# Binding a DUF1697 protein: a minibinder, position by position

The target is a DUF1697 domain-containing protein from Tenacibaculum, and the sequence here may cover just one domain of it.

Target sequence: MKTYIILLRGINVSGKNKLPMVALRKLLETLGFENISTYIQSGNIALSASMAKEEIATTIADGIRNSFAYEVPVFVYSVEEWKDLIQRSPFRDKEEKQQYFTFLSQNITMSEMEGFAKNDTFLIIEDVVYVNVIDGYGNSKLSTLFFENKLNVKATTRNFNTTIKLLELATNINE

Its binding site spans the R9–G15 loop, P20–V22, Y39–Q41, K97 and Y100, G136–N139, S143–L145, and the strand around T157–N159. The starting minibinder has 64 residues and meets this surface mainly with two helices.

Starting binder: QLTEDEKLDALIFKTFMKYFRIYIRRRGIKNIEDATWDDYDAFTAEFYRDHDYPDDLIELALKQ

Structure prediction before any mutation:
Amino acid sequence: MKTYIILLRGINVSGKNKLPMVALRKLLETLGFENISTYIQSGNIALSASMAKEEIATTIADGIRNSFAYEVPVFVYSVEEWKDLIQRSPFRDKEEKQQYFTFLSQNITMSEMEGFAKNDTFLIIEDVVYVNVIDGYGNSKLSTLFFENKLNVKATTRNFNTTIKLLELATNINE
Amino acid sequence: QLTEDEKLDALIFKTFMKYFRIYIRRRGIKNIEDATWDDYDAFTAEFYRDHDYPDDLIELALKQ
């Protein structure tokens, strides 16, 4: 069994895709996952699985579709991948409240991309956009939708605190 | 028969929605139906940046 970090895109938004965390954890148990932990209500999961990483995403997406009739993009990372993406952040020396991680449904392989919107900056490395915003994430043009449209992918964004908390949850799972 | 976990889920979600309505109003969006996916996504990232789960959210829920 191996530990994974899993993100769900777009659940629990104003009666759309409502998915209580108790129901999510129960579904995941039924699907054969173990050591299930969730953090907040935006679809942040740490769990143990013996199936292949690609199979995990499909199994969870199909399970949510079958039980709740929602189409929810699912993002799966090993603990090692999660540690690595955190360590690669170019904004590690910036204030934590300024840092956001936009996770992409596929790698951007041709080159690292960087850019600016006013005082806000981003750098794309593989399947993660690292974002540093100065005046609040909601005021920035560097939104999840901006990158989905720019890169023609599905994406989901988490702040620095959530990203670190997920590492803590996954590390506490005894393997 | 709601468990303690189910009660906590409901309380946190209710608190999230309370502050989301404040957030969109400050942005000139008067009706919840006019809020976009982008509005929710950005608020979610900011809201859980500023509040430690669950203690901070419980404290917010108890404020009137």
């Amino acid at each position: 069994m191996k530990t994974y970090i899993i993100l769900l895109r777009g659940i629990n938004v104003s009666g759309k895709n409502k998915l209580p965390m108790v129901a999510l954890r129960k579904l995941l148990e039924t699907l054969g996952f173990e050591n299930i932990s969730t953090y907040i209500q935006s679809g942040n999961i740490a769990l143990s699985a013996s199936m292949a990483k690609e199979e995990i995403a499909t199994t969870i997406a199909d399970g949510i579709r079958n039980s709740f009739a929602y189409e929810v993009p699912v993002f799966v990372y090993s603990v090692e991948e999660w540690k690595d993406l955190i360590q690669r952040s170019p904004f590690r020396d910036k204030e934590e409240k300024q840092q956001y991680f936009t996770f992409l449904s596929q790698n951007i392989t041709m080159s690292e991309m960087e850019g600016f919107a006013k005082n806000d900056t981003f750098l794309i490395i593989e399947d993660v956009v690292y974002v540093n915003v100065i005046d609040g994430y909601g005021n920035s043009k560097l939104s999840t939708l901006f990158f989905e449209n720019k890169l023609n992918v599905k994406a989901t964004t988490r702040n620095f605190n959530t990203t670190i908390k997920l590492l803590e949850l996954a590390t506490n799972i005894n393997e | 028969q709601l468990t303690e976990d189910e009660k906590l889920d409901a309380l946190i979600f209710k608190t999230f929605m309370k502050y989301f309505r404040i957030y969109i109003r400050r942005r000139g969006i008067k009706n919840i139906e006019d809020a976009t996916w982008d509005d929710y996504d950005a608020f979610t990232a900011e809201f859980y940046r500023d509040h430690d789960y669950p203690d901070d959210l419980i404290e917010l829920a108890l404020k009137q």

All structures and binding changes here are computational predictions, with nothing measured. Each variant is compared with the parent sequence, meaning the best binder up to that point, and substitutions are always in the binder.

## Helix 2 against the target's Y100 and N159

R49→K replaces an arginine that lies against target K97 and N159 and hydrogen bonds to Y100. Computed binding goes down, so R49 stays. Of those partners, lysine keeps only K97. The charge is unchanged, which points to the lost hydrogen bond and packing as the cost.

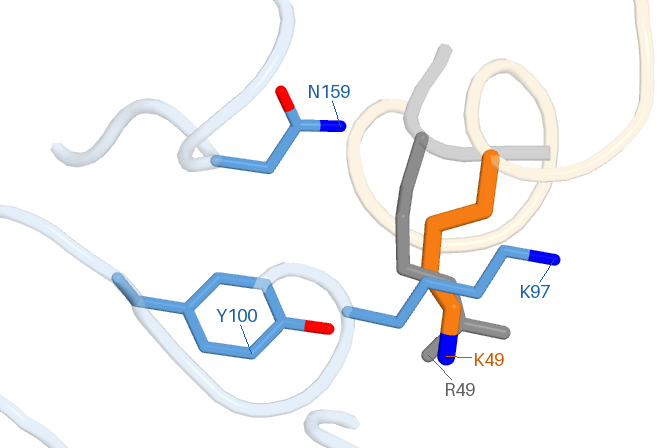
R49→K beside target K97, Y100 and N159, with the old side chain gray, the new one orange and target residues blue. The close-ups each come from a single predicted structure, whose polar contacts are dashed; the discussion ignores those that don't recur across predictions.

A45→M changes a small residue that touches target Y100 and Y137 and hydrogen bonds through its backbone to N159. This is predicted to be beneficial, and M45 enters the parent sequence. Methionine preserves those contacts and extends to target T157, R158 and N159, probably filling space that alanine leaves empty.

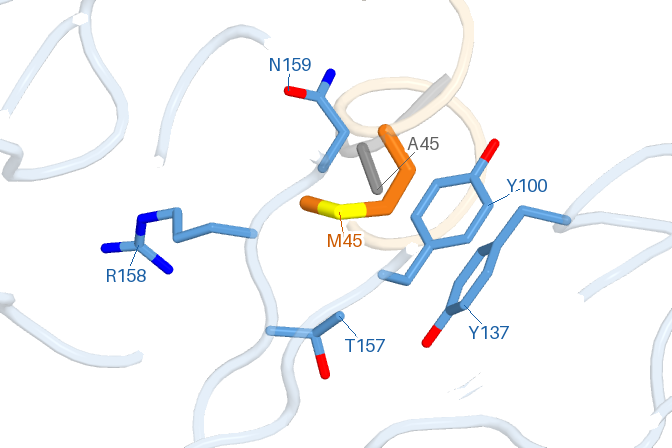
A45→M with target Y100, Y137 and T157–N159.

M45→R/R49→Y alters that methionine together with the arginine contacting target K97 and Y100. The pair comes out behind in the prediction and is dropped. Y49 makes extensive contacts, including hydrogen bonds to the backbone of target E96, Q99 and F160. R45 bonds to the T157 backbone but brings positive charge close to target R158. Repulsion may outweigh the gains, though neither substitution is tested alone.

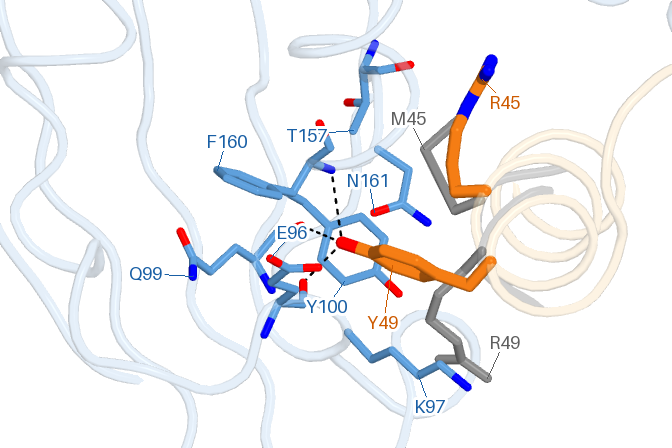
M45→R/R49→Y with target E96, K97, Q99, Y100, T157, F160 and N161.

## Helix 1 and its neighbours

F13→A removes a ring resting on target K18. The substitution is predicted to be neutral, and the parent keeps F13. Alanine has no lasting contact with the target, so the ring's packing on K18 seems to contribute little.

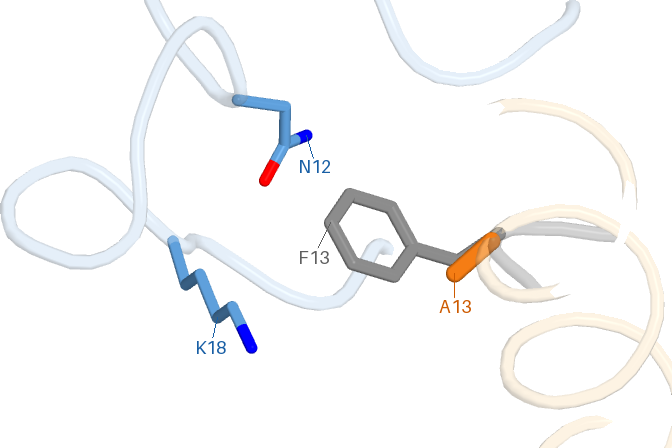
F13→A near target N12 and K18.

In D5→W/F16→H, the aspartate starts in a salt bridge with target R25, while the phenylalanine grazes Q41. The modelled interaction gets weaker, and neither is kept. W5 only brushes target V22, and H16 remains marginal at Q41. Losing the salt bridge is a plausible cause, but a more polar residue at 16 could also unsettle the binder's own packing.

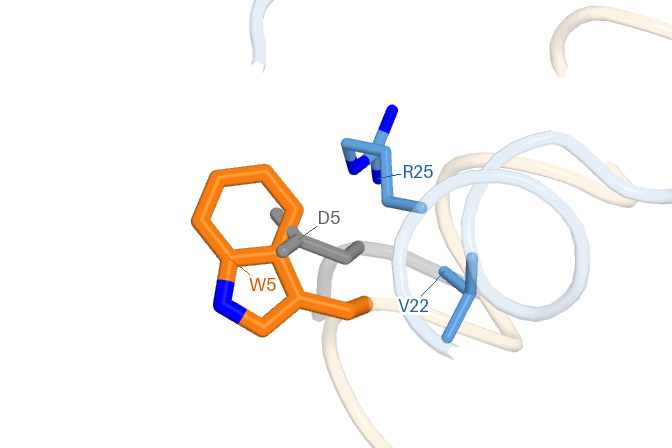
D5→W near target V22 and R25.

F13→Y/E46→R combines a change at the target K18 contact with one in helix 2, where E46 hydrogen bonds to the backbone of target Y137 and G138. The combination is predicted to be deleterious and is discarded. Y13 touches target N12 as well as K18, but R46 finds no steady partner. I suspect position 46, since a carboxylate can accept hydrogen bonds from backbone NH groups and arginine cannot.

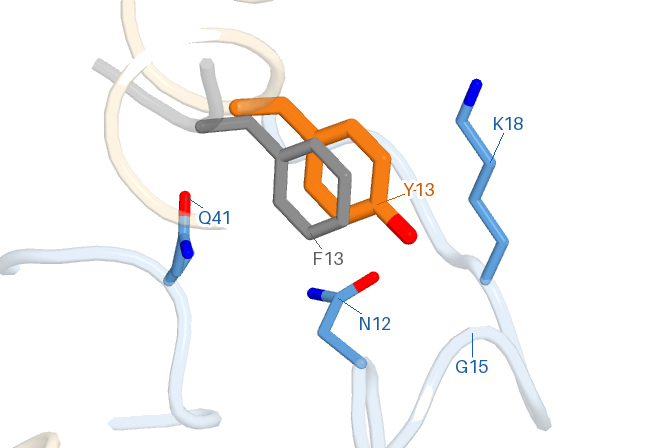
F13→Y with target N12, G15, K18 and Q41.

## The loop after helix 2

R27→H/Y53→M affects separate patches: R27 hydrogen bonds to target N139 and the G138 backbone, and the loop residue Y53 lies on target Y39 and I40. Computed binding falls, leaving the parent as it is. H27 hardly reaches N139, and M53 hardly reaches Y39. Both patches loosen, so the blame cannot be divided.

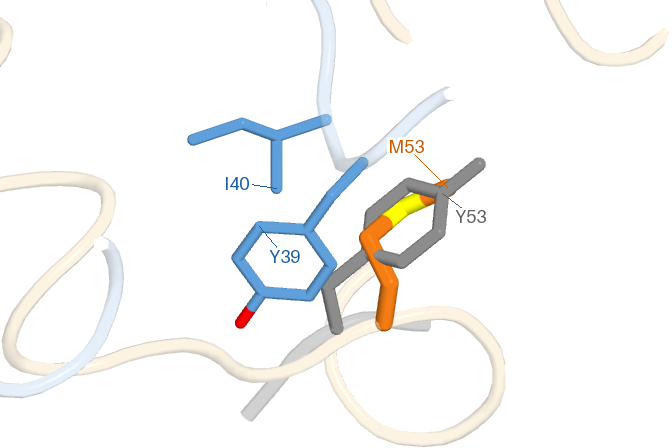
Y53→M beside target Y39 and I40.

Y53→G removes the same side chain from target Y39 and I40, this time with no other substitution. It comes out behind in the prediction and is not retained. Glycine makes a backbone hydrogen bond to Y39, which apparently cannot replace an aromatic ring covering this nonpolar patch. Binder R27 also loses its bond to target N139.

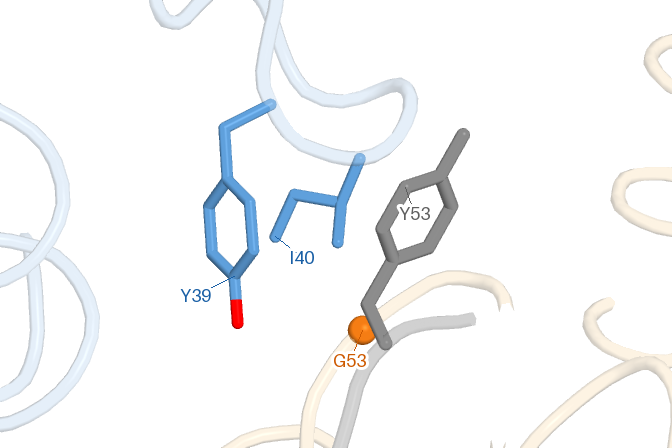
Y53→G beside target Y39 and I40.

## Along the face of helix 2

R49→N shortens the residue that contacts target K97 and hydrogen bonds to Y100. The modelled interaction gets stronger, and N49 is carried forward. Asparagine holds on to both and adds hydrogen bonds to target N159 and the K97 backbone. A compact amide can donate and accept, and it avoids placing positive charge beside K97, as arginine and lysine both do.

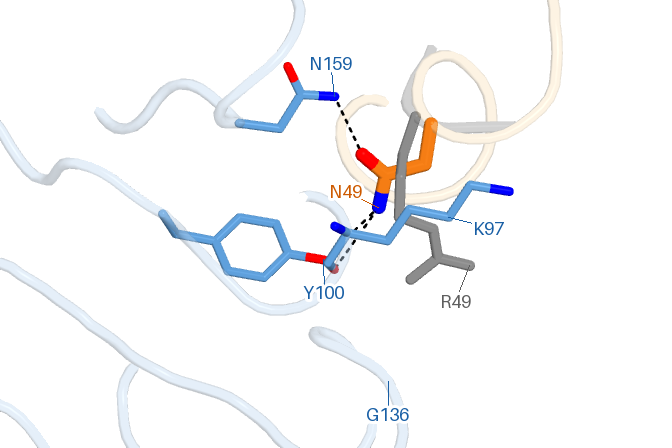
R49→N with target K97, Y100, G136 and N159.

W37→E swaps out a large ring that spreads over target R9, G10, V13, T144 and L145. Computed binding is about the same, so W37 remains. Glutamate still touches V13 and forms a salt bridge with R9, which may compensate for the lost packing.

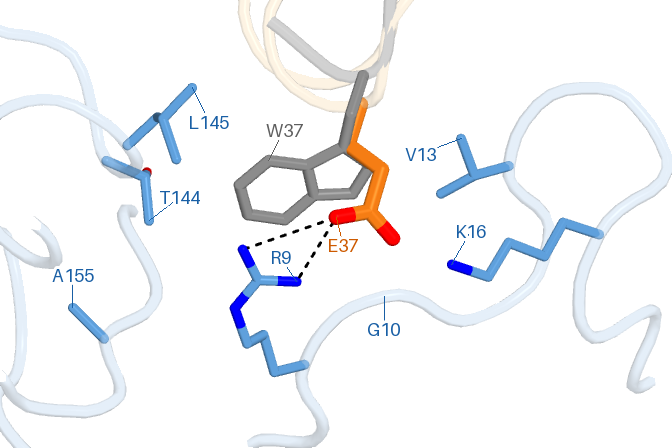
W37→E with target R9, G10, V13, T144 and L145.

E46→Y/Y48→H replaces the glutamate bonded to the target's Y137–G138 backbone and a tyrosine that sits on target I40 and Q41. That tyrosine also hydrogen bonds to Q41 and, through its backbone, to N161. Computed binding drops sharply, and the variant is set aside. Y46 has no stable contact, and H48 retains only I40. Disrupting both polar attachments at once probably accounts for the size of the loss.

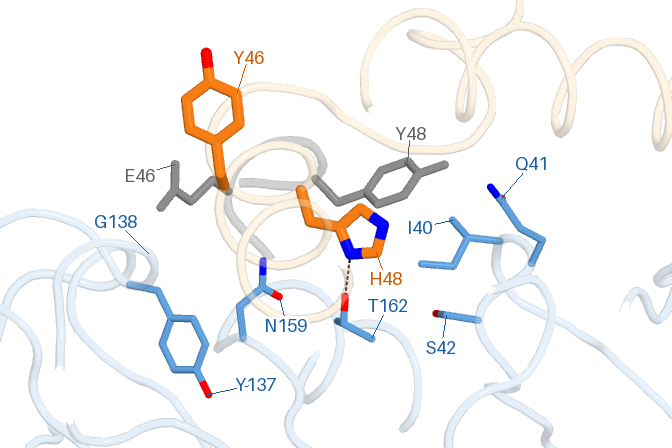
E46→Y/Y48→H with target I40, Q41, Y137, G138 and N159.

D38→E lengthens an acidic side chain next to target L145. The prediction is essentially unchanged, and D38 stays. Glutamate keeps that contact and adds a hydrogen bond to target S143. A surface hydrogen bond competes with water, which may be why it earns so little.

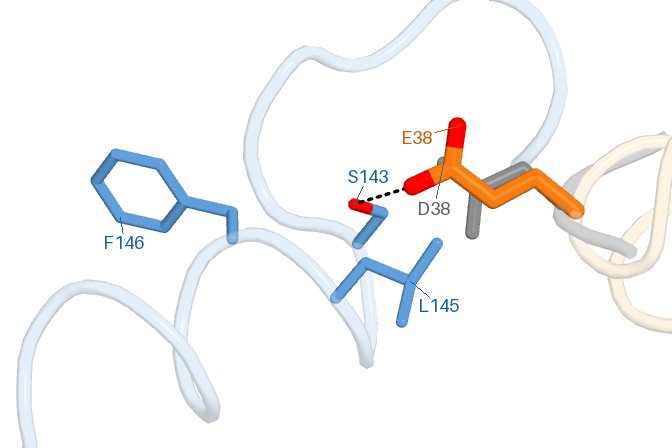
D38→E near target S143, L145 and F146.

## Contacts across both helices

D9→E/M45→L makes a conservative change in each helix. D9 touches target M21 and bonds to the M21–V22 backbone, while M45 sits among target Y100, Y137 and T157–N159. The pair comes out ahead in the prediction, and both join the parent sequence. E9 keeps the backbone bonds and also reaches target P20, while L45 has the same partners as methionine. Extra reach at 9 or a less flexible side chain at 45 could be responsible.

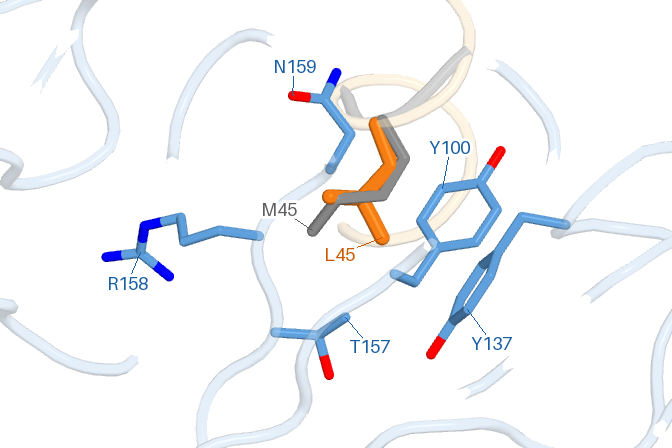
M45→L with target Y100, Y137 and T157–N159.

Y48→I changes the tyrosine that covers target I40 and Q41 and hydrogen bonds to the latter. This is predicted to be deleterious, so Y48 is retained. Isoleucine touches target I40 and N159 but gives up Q41, even though binder Y53 now bonds there. The position seems to need tyrosine's reach and hydroxyl as well as its nonpolar surface.

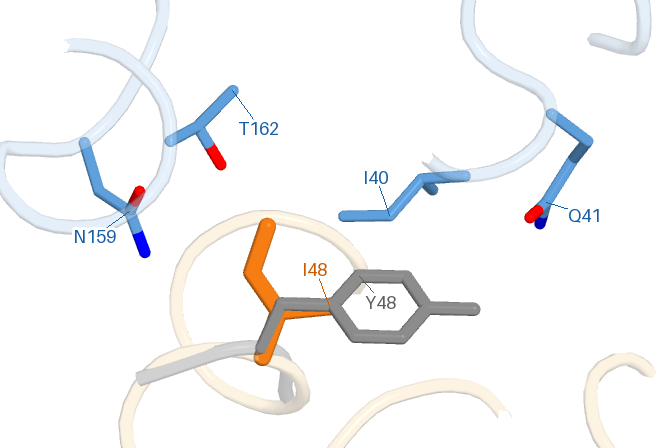
Y48→I with target I40, Q41, N159 and T162.

E9→V/F16→Q replaces the glutamate engaging target P20–V22 and the phenylalanine now packed against target Q41. The modelled interaction gets much weaker, and both are dropped. V9 loses steady contact, Q16 barely meets Q41, and binder Y48 loses its Q41 bond. Valine's side chain cannot accept hydrogen bonds from the start of the target's M21 helix, a likely cost, although position 16 may share the blame.

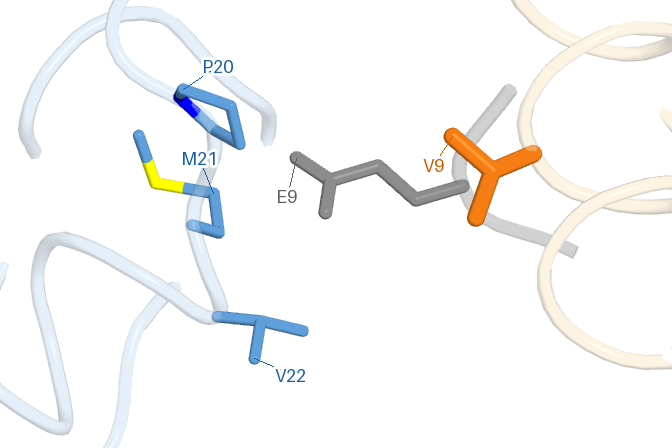
E9→V beside target P20, M21 and V22.

## Helix 2 between the target's loops

A42→I/E46→D involves an alanine touching target Y137 and the glutamate that lies against G136 and bonds to the Y137–G138 backbone. Computed binding goes down, and the parent is unchanged. I42 still contacts Y137, and D46 keeps the backbone bonds, so the local contacts explain little. Farther away, binder E9 trades its hold on the target's M21–V22 backbone for a salt bridge with R25, perhaps because the binder shifts.

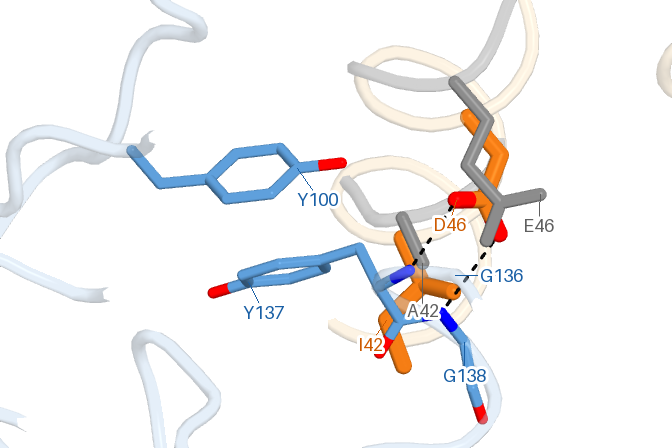
A42→I/E46→D with target Y100 and G136–G138.

Y40→D replaces a ring that rests on target N12 and V13 and hydrogen bonds to the N12 backbone. The change is predicted to be neutral and is not adopted. Aspartate keeps V13 and bonds to the backbone of target S14 instead, suggesting that this loop accommodates quite different partners.

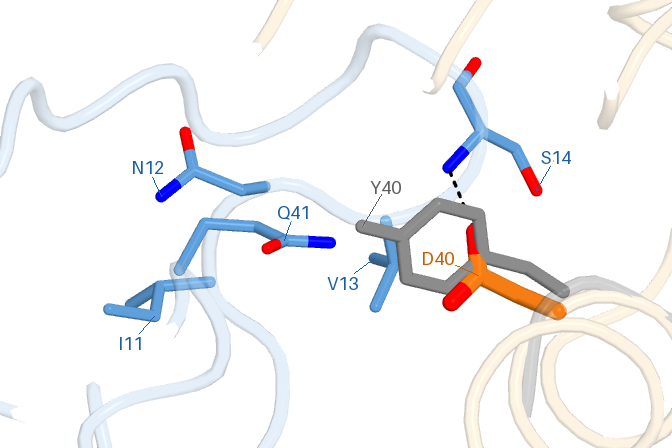
Y40→D with target I11–S14 and Q41.

E46→K, alone, reverses the charge of the residue engaging target G136–G138. The modelled interaction weakens, so E46 stays. Lysine makes no steady contact, just like arginine and tyrosine earlier, and binder E9 slips off target P20 and M21. This isolates position 46 and supports the idea that the target backbone needs an acceptor here.

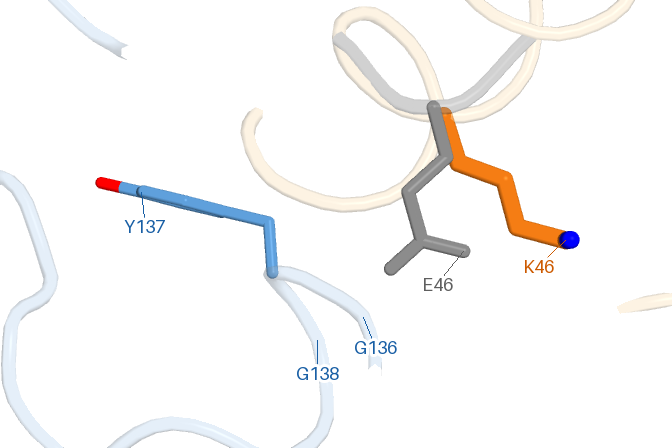
E46→K beside target G136, Y137 and G138.

D38→P puts proline in place of the aspartate touching target L145. Computed binding holds about level, and the parent keeps D38. Proline scarcely contacts L145. Together with the glutamate result, this suggests a minor role for the side chain, and proline is often tolerated near the start of a helix.

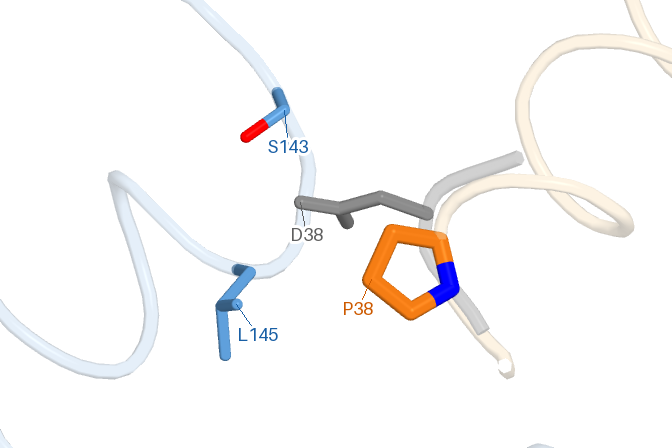
D38→P near target S143 and L145.

## What this target wants from a binder

The best design carries D9→E/A45→L/R49→N relative to the start. It comes out far ahead of that sequence in the prediction, and its interface is modelled with confidence.

Final binder: QLTEDEKLEALIFKTFMKYFRIYIRRRGIKNIEDATWDDYDAFTLEFYNDHDYPDDLIELALKQ

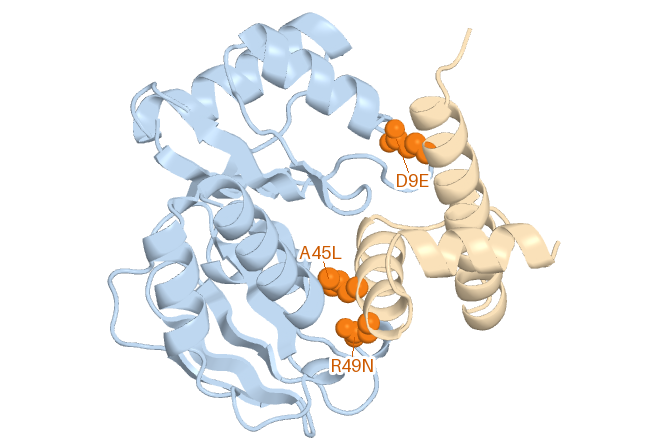
The final complex, with the target pale blue, the binder pale orange and side chains that differ from the start as orange spheres.

The predictions favor an interface centred on the later part of helix 2. Binder position 45 suits a sizeable nonpolar residue, leucine or methionine, between target Y100, Y137 and T157–N159. Position 49 suits asparagine, bonding to target K97, Y100 and N159. Tyrosines at 48 and 53 cover the target's Y39–Q41 patch.

The models also favor carboxylates facing exposed target backbone: binder E46 at Y137–G138 and, on evidence from paired substitutions, E9 at M21–V22. D5 and R27 are reasonable to keep, though neither is changed alone. Positions 13, 37, 38 and 40 tolerate the single substitutions tried.

For stronger predicted binding, avoid lysine at 46 or 49, isoleucine at 48 and glycine at 53, and be wary of positive charge at 45 or a nonpolar residue at 9. Extra contacts alone do not guarantee a computed gain, so match each side chain's length, charge and hydrogen bonding to the patch it faces.